Reading a run of nanobody variants against a SinR family protein

The target is a SinR family protein, and the sequence shown may be one domain of it.

Target sequence: MNTILIGYDLNKKGQNYETLISEIKKLGTWWHCLDSTWLIKSNATPVSILEKLKQFIDSNDELFITQIYNNSAWIGFNKECSDWLRQNL
Starting nanobody: QVQLQESGGGLVQAGGSLRLSCAASGSTSRIWYMGWYRQAPGKEREQVAGILSSGATSYADSVKGRFTISRDNDTVYLQMNSLKPEDTAVYYCAAERLGPHYTPGDSPYWGQGTQVTVSS

The predicted pose of the binder on its target:
């Protein structure tokens, strides 16, 4: 199972933001310790995830999806957020 | 451990207004989402409005232009104007905290609900 980063910038108020979040949570176990950045554990590809999520954002929103690996660094998170990163990156 | 307490429900005539409040207590740091849902008898619970910590809001189509969600720290409000009998339901407050989750699909924290009844 891979670690997938999902980042977004939701530039307009929209009726699908709660649906977008619900669909992200269905993709796998998740880490949401930054307001607009999620990490998930999934075997799905970034392209397939993009195709699913893009229907829940509008044309002025931005969405970035990539697989990430163990060469990572972080600072400032609490224990539970940091523990997840140690276990899953 | 977040506890949510709704208030402000009641009986109102069609065309009237109500303001619901929901106060969060307990481990309220890092609440990133608060929202309102409703459930009429015999129907599924449905989303009404949500607000993110960024200030971004969302609304169900059935309430756009009539309802306004706002947030002040750990208290969320729902201003309901131009009420219709079909708005009659139990209204539930919901909240979510930032953090990891080890199980796919999650439920927010829920309040016990407050009854709104709109008479024709």
């Amino acid at each position: 199972m891979n670690t997938i980063l999902i980042g977004y910038d939701l530039n307009k108020k929209g009726q699908n933001y709660e649906t977008l979040i619900s669909e992200i949570k269905k993709l796998g176990t998740w880490w949401h310790c930054l307001d607009s950045t999620w990490l998930i554990k999934s075997n799905a590809t970034p392209v397939s995830i993009l195709e699913k999520l893009k229907q829940f954002i509008d044309s002025n929103d931005e969405l970035f999806i990539t697989q990430i690996y163990n060469n990572s660094a972080w600072i400032g998170f609490n224990k539970e957020c940091s523990d997840w990163l140690r276990q899953n990156l | 451990q977040v506890q949510l307490q709704e208030s402000g429900g009641g009986l109102v005539q069609a065309g009237g207004s109500l303001r619901l409040s929901c106060a969060a207590s307990g481990s309220t740091s890092r609440i990133w989402y608060m929202g309102w849902y409703r459930q009429a008898p015999g129907k599924e619970r449905e989303q009404v409005a949500g607000i993110l910590s960024s200030g971004a809001t969302s609304y169900a189509d059935s309430v756009k232009g009539r309802f306004t969600i706002s947030r002040d720290n750990d208290t969320v409000y729902l201003q309901m104007n131009s009420l219709k009998p079909e708005d009659t339901a139990v209204y539930y407050c919901a909240a979510e905290r930032l953090g990891p989750h080890y199980t796919p699909g999650d439920s927010p924290y829920w309040g016990q609900g407050t009854q709104v009844t709109v008479s024709s």

Every structure and every verdict on binding below is inferred by computation, and none of it has been measured in a laboratory.

We begin with S58Y/T103G, one mutation in CDR2 and one in CDR3, with residues numbered sequentially along each chain. With S58Y/T103G installed, the binder is predicted to prove inferior to the starting design, which is our first reference, meaning the best design so far. In the reference, Ser58 only grazes the target's Gln15 and Glu18, and Thr103 only grazes its Thr29 and Trp30. The variant's pose is too uncertain to read new contacts from, so these contacts do not explain the loss, and the pair does not tell us which mutation is responsible. The reference stays as it was.

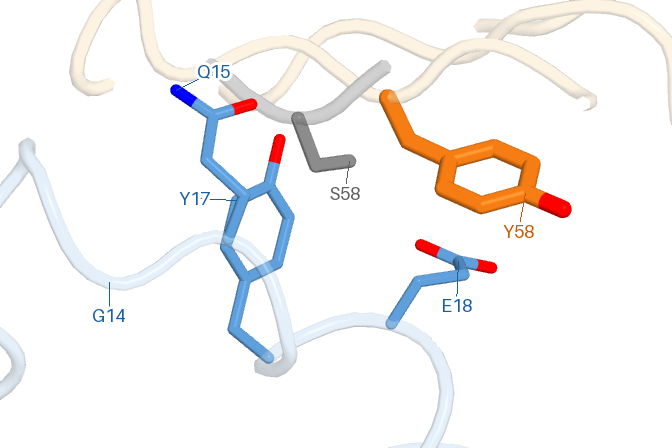
Close-up of S58Y, with the old side chain in gray, the new one in orange and the target's Gln15, Tyr17 and Glu18 among the residues in blue. Throughout, dashed lines are the polar contacts of just the one model drawn; the text counts only contacts that most of the models share.

The next variant is P100T/H101G, two neighbors in CDR3. On this prediction, P100T/H101G would make binding stronger. Pro100 packs against the target's Trp31, Glu80, Cys81 and Trp84. Thr100 keeps the two tryptophans and adds hydrogen bonds to Glu80 from both its backbone and its side chain. At 101, the backbone pairing with the target's Trp30 survives, while the histidine's packing on Trp30 goes. Some contacts at binder residues 102, 104 and 105 are lost as well. A likely reason for the gain is that threonine is small and has a hydroxyl, so it can meet both the aromatic rings and the polar Glu80, but the two mutations are not separated here. Both are carried forward in the new reference.

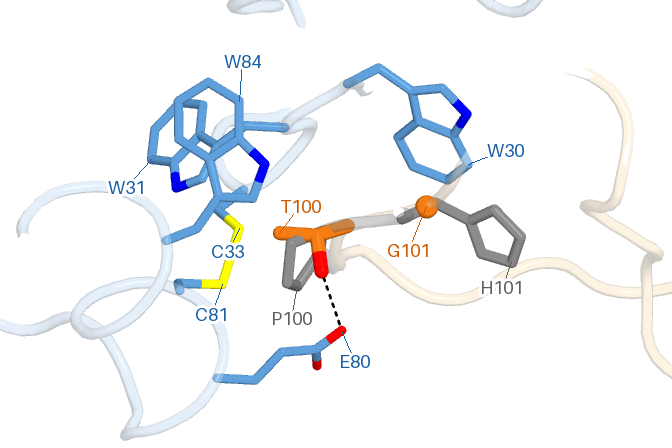
Close-up of P100T/H101G with the target's Trp30, Trp31, Glu80 and Trp84 among the residues drawn.

Now R30L, in CDR1. The R30L variant looks like a much worse binder than the reference, by prediction. Arg30 sits near the target's Cys33, Asn78 and Cys81 but makes only slight contact with them, and Leu30 has no pose we can trust. The mutation removes a positive charge, yet the contacts are too thin to explain so large a drop. The reference is unchanged.

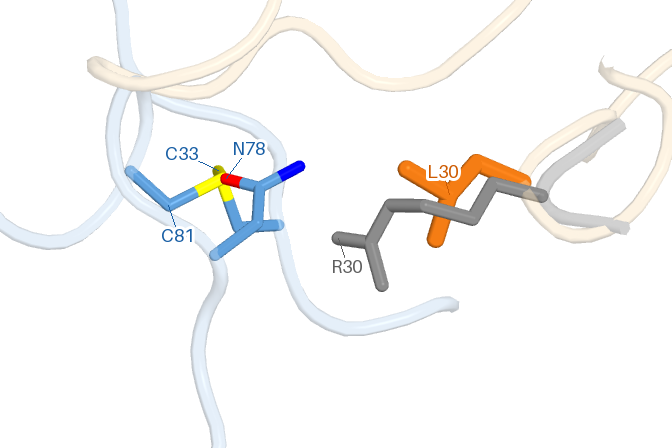
Close-up of R30L, the variant laid onto the earlier design's pose, with the target's Cys33, Asn78 and Cys81.

We look next at T100N, back in CDR3. Predicted call: it reduces binding. Asn100 packs on the target's Trp31, Glu80 and Trp84, so the position is still buried against the same surface, but both hydrogen bonds to Glu80 disappear. Elsewhere, the binder's Ala56 loses its packing on the target's Lys12. The loss of the polar link to Glu80 probably matters more than the extra packing. Thr100 stays.

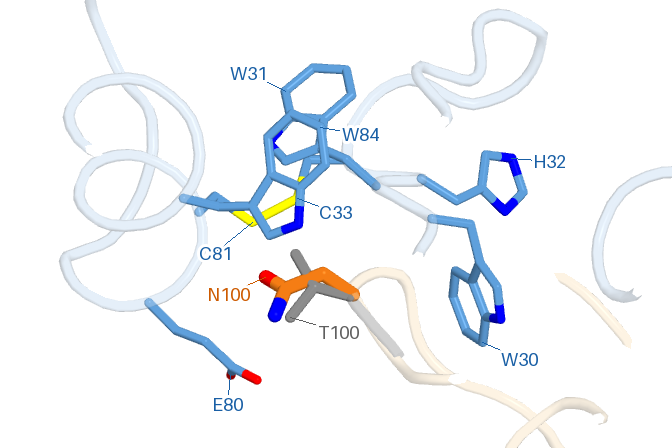
Close-up of T100N with the target's Trp31, Glu80 and Trp84 among the residues drawn.

E96P changes a residue near the start of CDR3. The binder bearing E96P is predicted to underperform the reference by a wide margin. Glu96 forms a salt bridge with the target's Lys25. Proline carries no charge and cannot replace that bridge, which is the probable reason for the fall, although the new pose is too unsure to show what takes its place. Glu96 is kept.

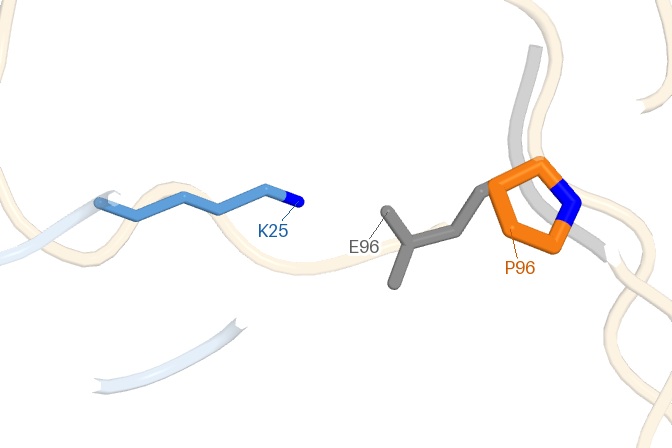
Close-up of E96P with the target's Lys25.

The next variant is S58F/T100Y, joining CDR2 and CDR3. S58F/T100Y likely makes the binder looser than the reference, on the computed ranking. Phe58 adds the target's Gly14 to the Tyr17 that Ser58 already packs on. Tyr100 packs on Trp31, Glu80 and Trp84 but, like asparagine before it, makes neither hydrogen bond to Glu80. The binder's Pro104 gains packing on Lys26, and its Lys64 loses a hydrogen bond to Gln15. The missing bonds to Glu80 may account for the result, though Phe58 could share the blame. Neither mutation is kept.

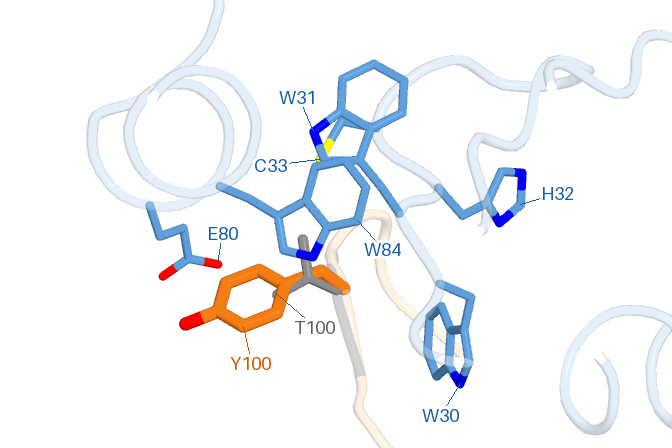
Close-up of T100Y with the target's Trp31, Glu80 and Trp84 among the residues drawn.

A56F/L98H/G99F/T100Y alters one CDR2 residue and three in CDR3. With these four mutations installed, the binder is expected to prove inferior. His98 looks productive: it packs on the target's His32, Cys33, Leu34 and Asp35, and its side chain hydrogen-bonds to Asp35 and to the backbone of Cys33. Phe99 keeps the backbone pairing with His32 and packs on Glu80, while Phe56 only skims Leu10 and Lys12. Against this, Tyr100 again lacks the hydrogen bonds to Glu80, and the binder's Tyr33 lets go of Glu18. Those polar losses may outweigh the gains, but no single mutation can be blamed. The reference holds.

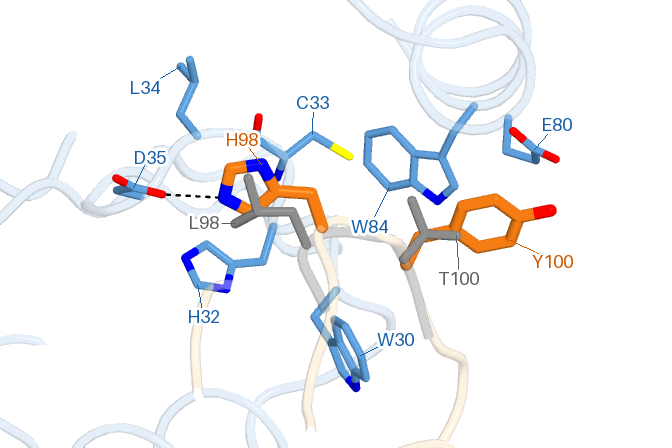
Close-up of L98H/T100Y with the target's His32, Cys33, Asp35 and Glu80 among the residues drawn.

R30Y/L52N/S54Y/T103S spreads over all three CDRs. On this prediction, R30Y/L52N/S54Y/T103S would make binding much weaker. In the reference, Leu52 packs on the target's Tyr17, and the side chain of Thr103 hydrogen-bonds to the backbone of Lys25 and Gly28 while packing on Lys26. Arg30 and Ser54 contribute little. None of the four new residues can be placed reliably. Polar asparagine is a poor substitute for leucine against Tyr17, which may be part of the trouble, but the four changes cannot be untangled. All are dropped.

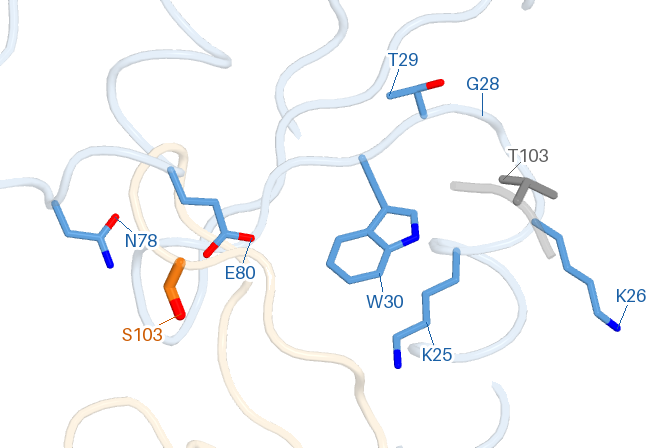
Close-up of T103S, the variant laid onto the earlier design's pose, with the target's Lys25, Lys26 and Gly28 among the residues drawn.

L98T/T100Y/G101M/D106Q falls entirely within CDR3. The variant looks like a far worse binder than the reference, again by prediction. Leu98 packs on the target's His32 and Cys33, Thr100 holds Glu80 and the tryptophans, and Gly101 pairs by backbone with Trp30. Asp106 lies only at the edge of Lys25 and Trp30. The model settles on no dependable arrangement for the replacements. Threonine offers less greasy surface than leucine, a plausible contribution at 98, but the mutations are tested only together. The reference is kept.

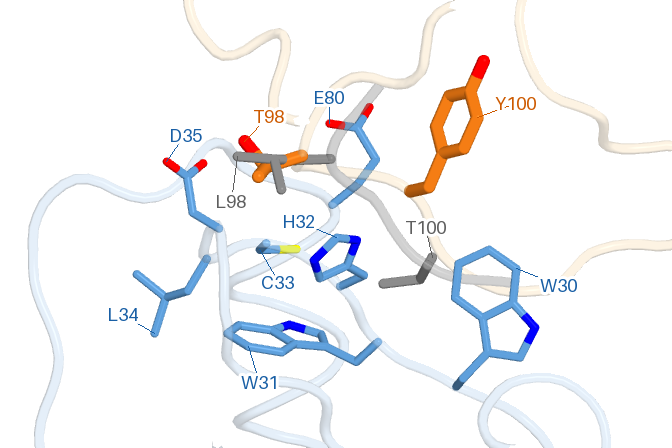
Close-up of T100Y/L98T with the target's Trp31, His32, Cys33 and Glu80 among the residues drawn.

We turn to Y33F/S53L/G101I/T103S, again across the three CDRs. Predicted call: it reduces binding, and strongly. In the reference, Tyr33 hydrogen-bonds to and packs on the target's Glu18, Ser53 hydrogen-bonds to Asp35, and Gly101 and Thr103 make the contacts described above. The new pose is not reliable enough to compare. Phenylalanine and leucine both lack the hydroxyl of the residue they replace, so bonds to two acidic target residues are probably at risk. The share of each mutation remains unknown, and none is adopted.

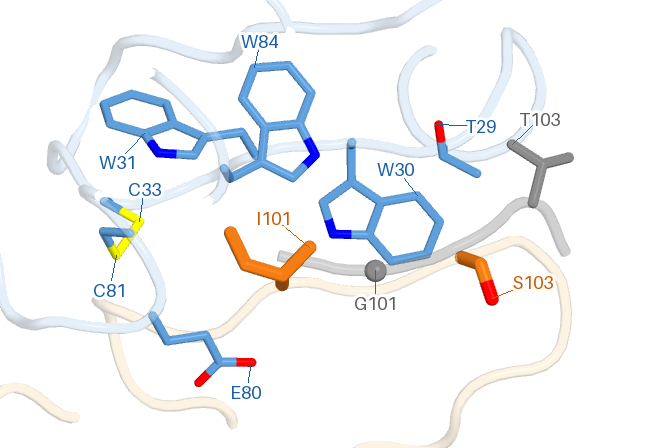
Close-up of G101I/T103S with the target's Thr29, Trp30 and Trp31 among the residues drawn.

T100D tests position 100 alone once more. The binder bearing T100D is predicted to underperform the reference. Asp100 keeps no lasting contact with the target, so the tryptophan packing and the bonds to Glu80 all go. The neighboring Gly101 also loses its backbone pairing with Trp30, while the binder's Tyr102 picks up packing on Trp84. The likely reason is charge: a negative aspartate is badly suited to a place beside the negative Glu80. Thr100 remains.

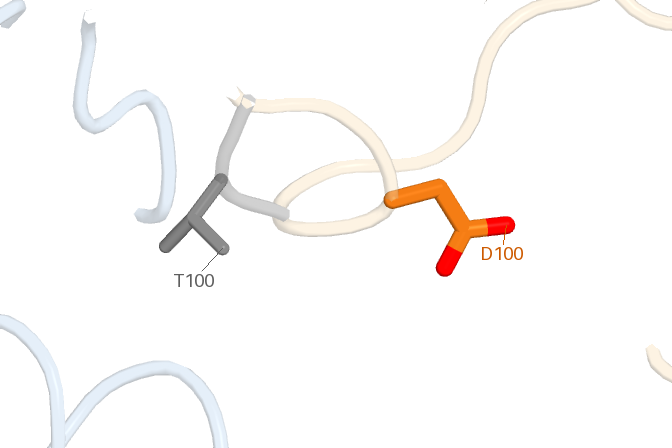
Close-up of T100D, the old binder laid onto the new pose, with no target residue close enough to be drawn.

G99A adds a single methyl group in CDR3. G99A likely makes the binder much looser than the reference, according to the model. Gly99 pairs backbone to backbone with the target's His32. Alanine could in principle make the same bond, and Phe99 does keep it in the earlier four-mutation variant, so the contacts do not explain the size of this drop. The pose for Ala99 is itself doubtful. Glycine stays.

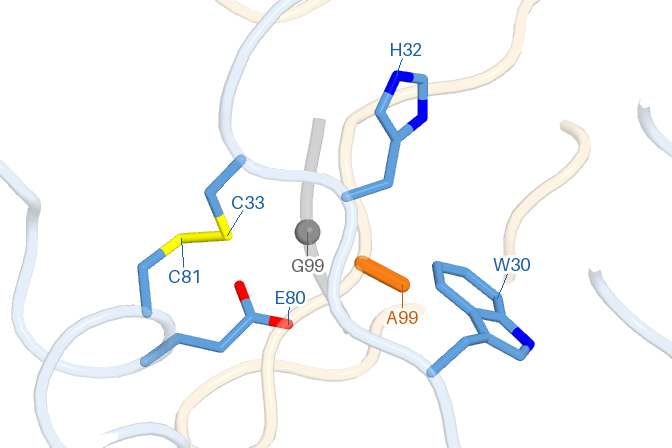
Close-up of G99A, the variant laid onto the earlier design's pose, with the target's Trp30, His32 and Glu80 among the residues drawn.

S53R/S58D places two charged residues in CDR2. With S53R/S58D installed, the binder is predicted to prove roughly equivalent to the reference. Arg53 forms a salt bridge with the target's Asp35, where Ser53 made a hydrogen bond. Asp58 packs on Gln15, Asn16 and Tyr17, and its side chain hydrogen-bonds to the backbone of Asn16, Tyr17 and Glu18. The binder's Arg97 also gains a salt bridge with Glu80. However, Tyr33 loses its hydrogen bond to and packing on Glu18, and that loss may offset the gains. With no clear advantage, the pair is not carried forward.

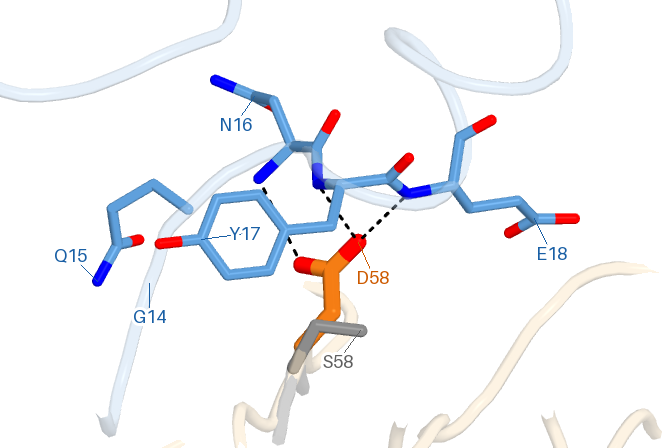
Close-up of S58D with the target's Gln15, Asn16, Tyr17 and Glu18 among the residues drawn.

Y33R/I51V/L52F/G101L makes one change in CDR1, two in CDR2 and one in CDR3. On this prediction, Y33R/I51V/L52F/G101L would make binding far weaker. The reference residues hold Glu18 through Tyr33, Tyr17 through the backbone of Ile51 and the side chain of Leu52, and Trp30 through the backbone of Gly101. The variant's own contacts cannot be read with confidence. A bulky leucine in place of glycine may crowd the strand pairing at Trp30, but with four mutations together this is only a suggestion. The reference stands.

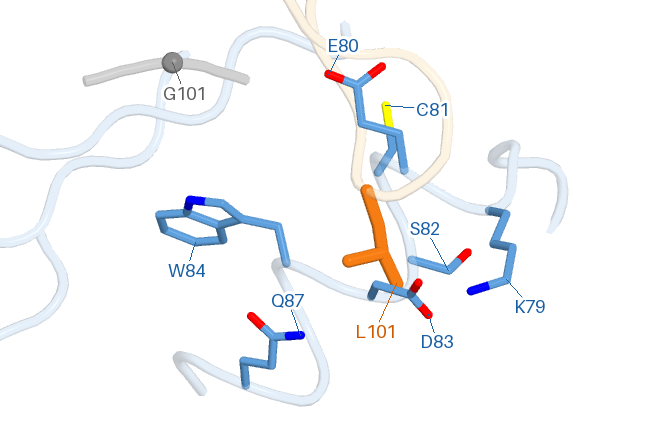
Close-up of G101L, the variant laid onto the earlier design's pose, with the target's Glu80, Cys81 and Trp84 among the residues drawn.

T103G now appears by itself in CDR3. The T103G variant looks like a better binder than the reference, by prediction. Thr103 gives up its side-chain hydrogen bonds to the backbone of Lys25 and Gly28 and its packing on Lys26. In return, the backbone of Gly103 hydrogen-bonds to the target's Trp30, and the binder's Pro104 packs on Lys26. Glycine's small size may let the loop's backbone approach more closely. This mutation also appeared in the losing S58Y/T103G pair, which casts suspicion on S58Y, though the background has since changed. T103G joins the reference.

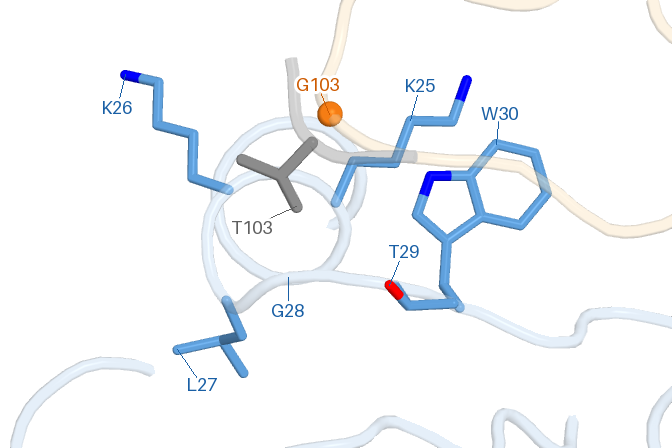
Close-up of T103G with the target's Lys25, Lys26, Gly28 and Trp30 among the residues drawn.

L98F/Y102E/P104S/S107A makes four changes along CDR3. Predicted call: it enhances binding. Phe98 keeps Leu98's packing on the target's His32 and Cys33 and extends it to Leu34 and Asp35. Glu102 packs on Thr29 but no longer on Gly28, Ser104 keeps Lys26 but not Lys25, and residue 107 has no steady contact before or after. The binder's Arg30 loses a hydrogen bond to the backbone of Cys33. The larger aromatic side chain at 98 is the most visible gain and may drive the improvement, though the other three are not ruled out. All four enter the reference.

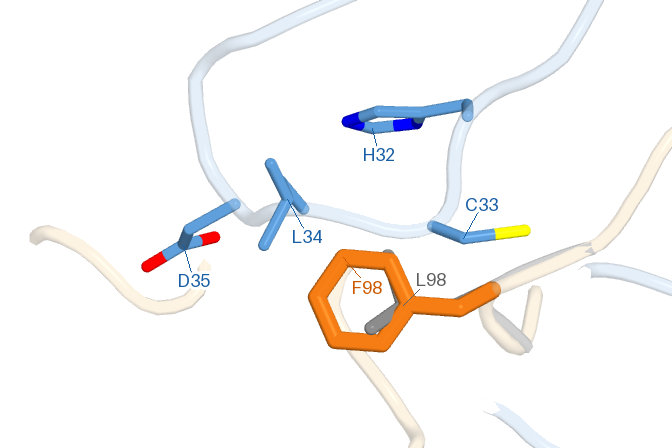
Close-up of L98F with the target's His32, Cys33, Leu34 and Asp35.

S58Y returns alone in CDR2. The binder bearing S58Y is predicted to underperform the reference. Tyr58 packs on the target's Gln15 as well as the Asn16 that Ser58 already touches, and the binder's Thr57 gains a backbone pairing with Gly14. On contacts alone this should help, so they do not explain the loss. Ser58 is kept.

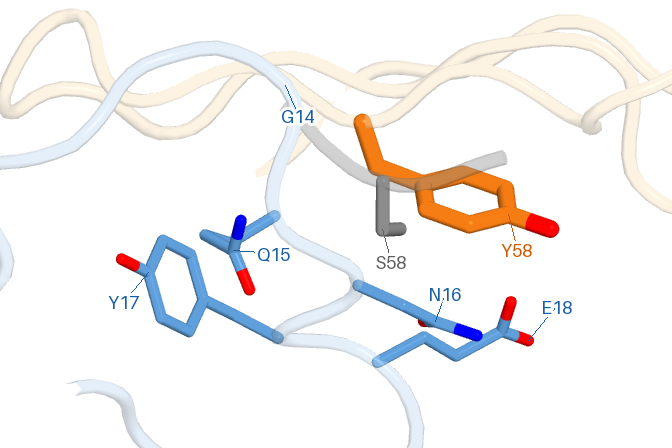
Close-up of S58Y with the target's Gln15, Asn16, Tyr17 and Glu18 among the residues drawn.

The best design is therefore the one carrying P100T, H101G, T103G, L98F, Y102E, P104S and S107A. It is predicted to bind far better than the starting nanobody, and its modelled interface is held with moderate confidence.

Final nanobody: QVQLQESGGGLVQAGGSLRLSCAASGSTSRIWYMGWYRQAPGKEREQVAGILSSGATSYADSVKGRFTISRDNDTVYLQMNSLKPEDTAVYYCAAERFGTGEGSGDAPYWGQGTQVTVSS

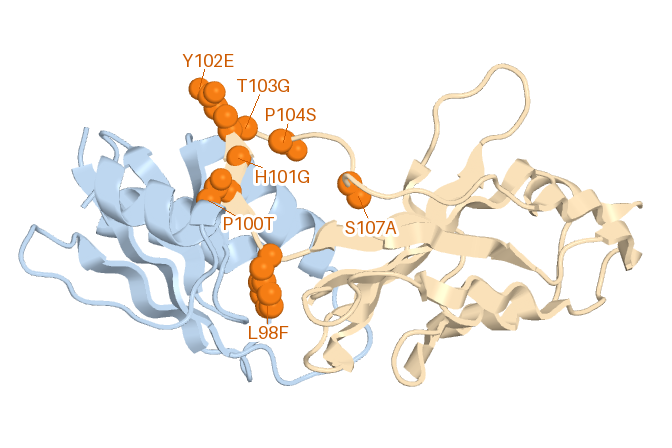
The whole final complex, with the target in pale blue, the binder in pale orange and the side chains that differ from the start as orange spheres.

What does this target want from a binder? The predictions favor a CDR3 that runs along the target's strand residues through its backbone. Glycine suits 99 and 103 best among the residues tried. It also serves well at 101, where methionine, isoleucine and leucine appear only in variants that fall far behind, always with other mutations. Position 100 wants a small side chain with a hydroxyl, able to pack on Trp31 and Trp84 and bond to Glu80. Asparagine and aspartate each do worse there alone, and tyrosine does worse in every combination tried. Position 96 wants a negative charge for Lys25, and proline should be avoided. Position 98 favors a broad aromatic side chain against His32 and Cys33, though phenylalanine is tested only in company.

Outside CDR3, the final model has Trp32, never altered here, packing on Ile21, His32 and Trp38. Tyr33 meets Glu18, Leu52 lies on Tyr17, and Ser53 bonds to Asp35. Keeping these is the cautious choice, although arginine at 53 also seems acceptable beside S58D. Position 58 does not reward a large aromatic ring, even one that adds contacts. Arg30 is best left alone, for reasons the contacts do not reveal. The broader lesson is that more packing does not guarantee a better prediction: keep the polar links to Glu18, Lys25, Asp35 and Glu80, and add bulk only where it does not cost them.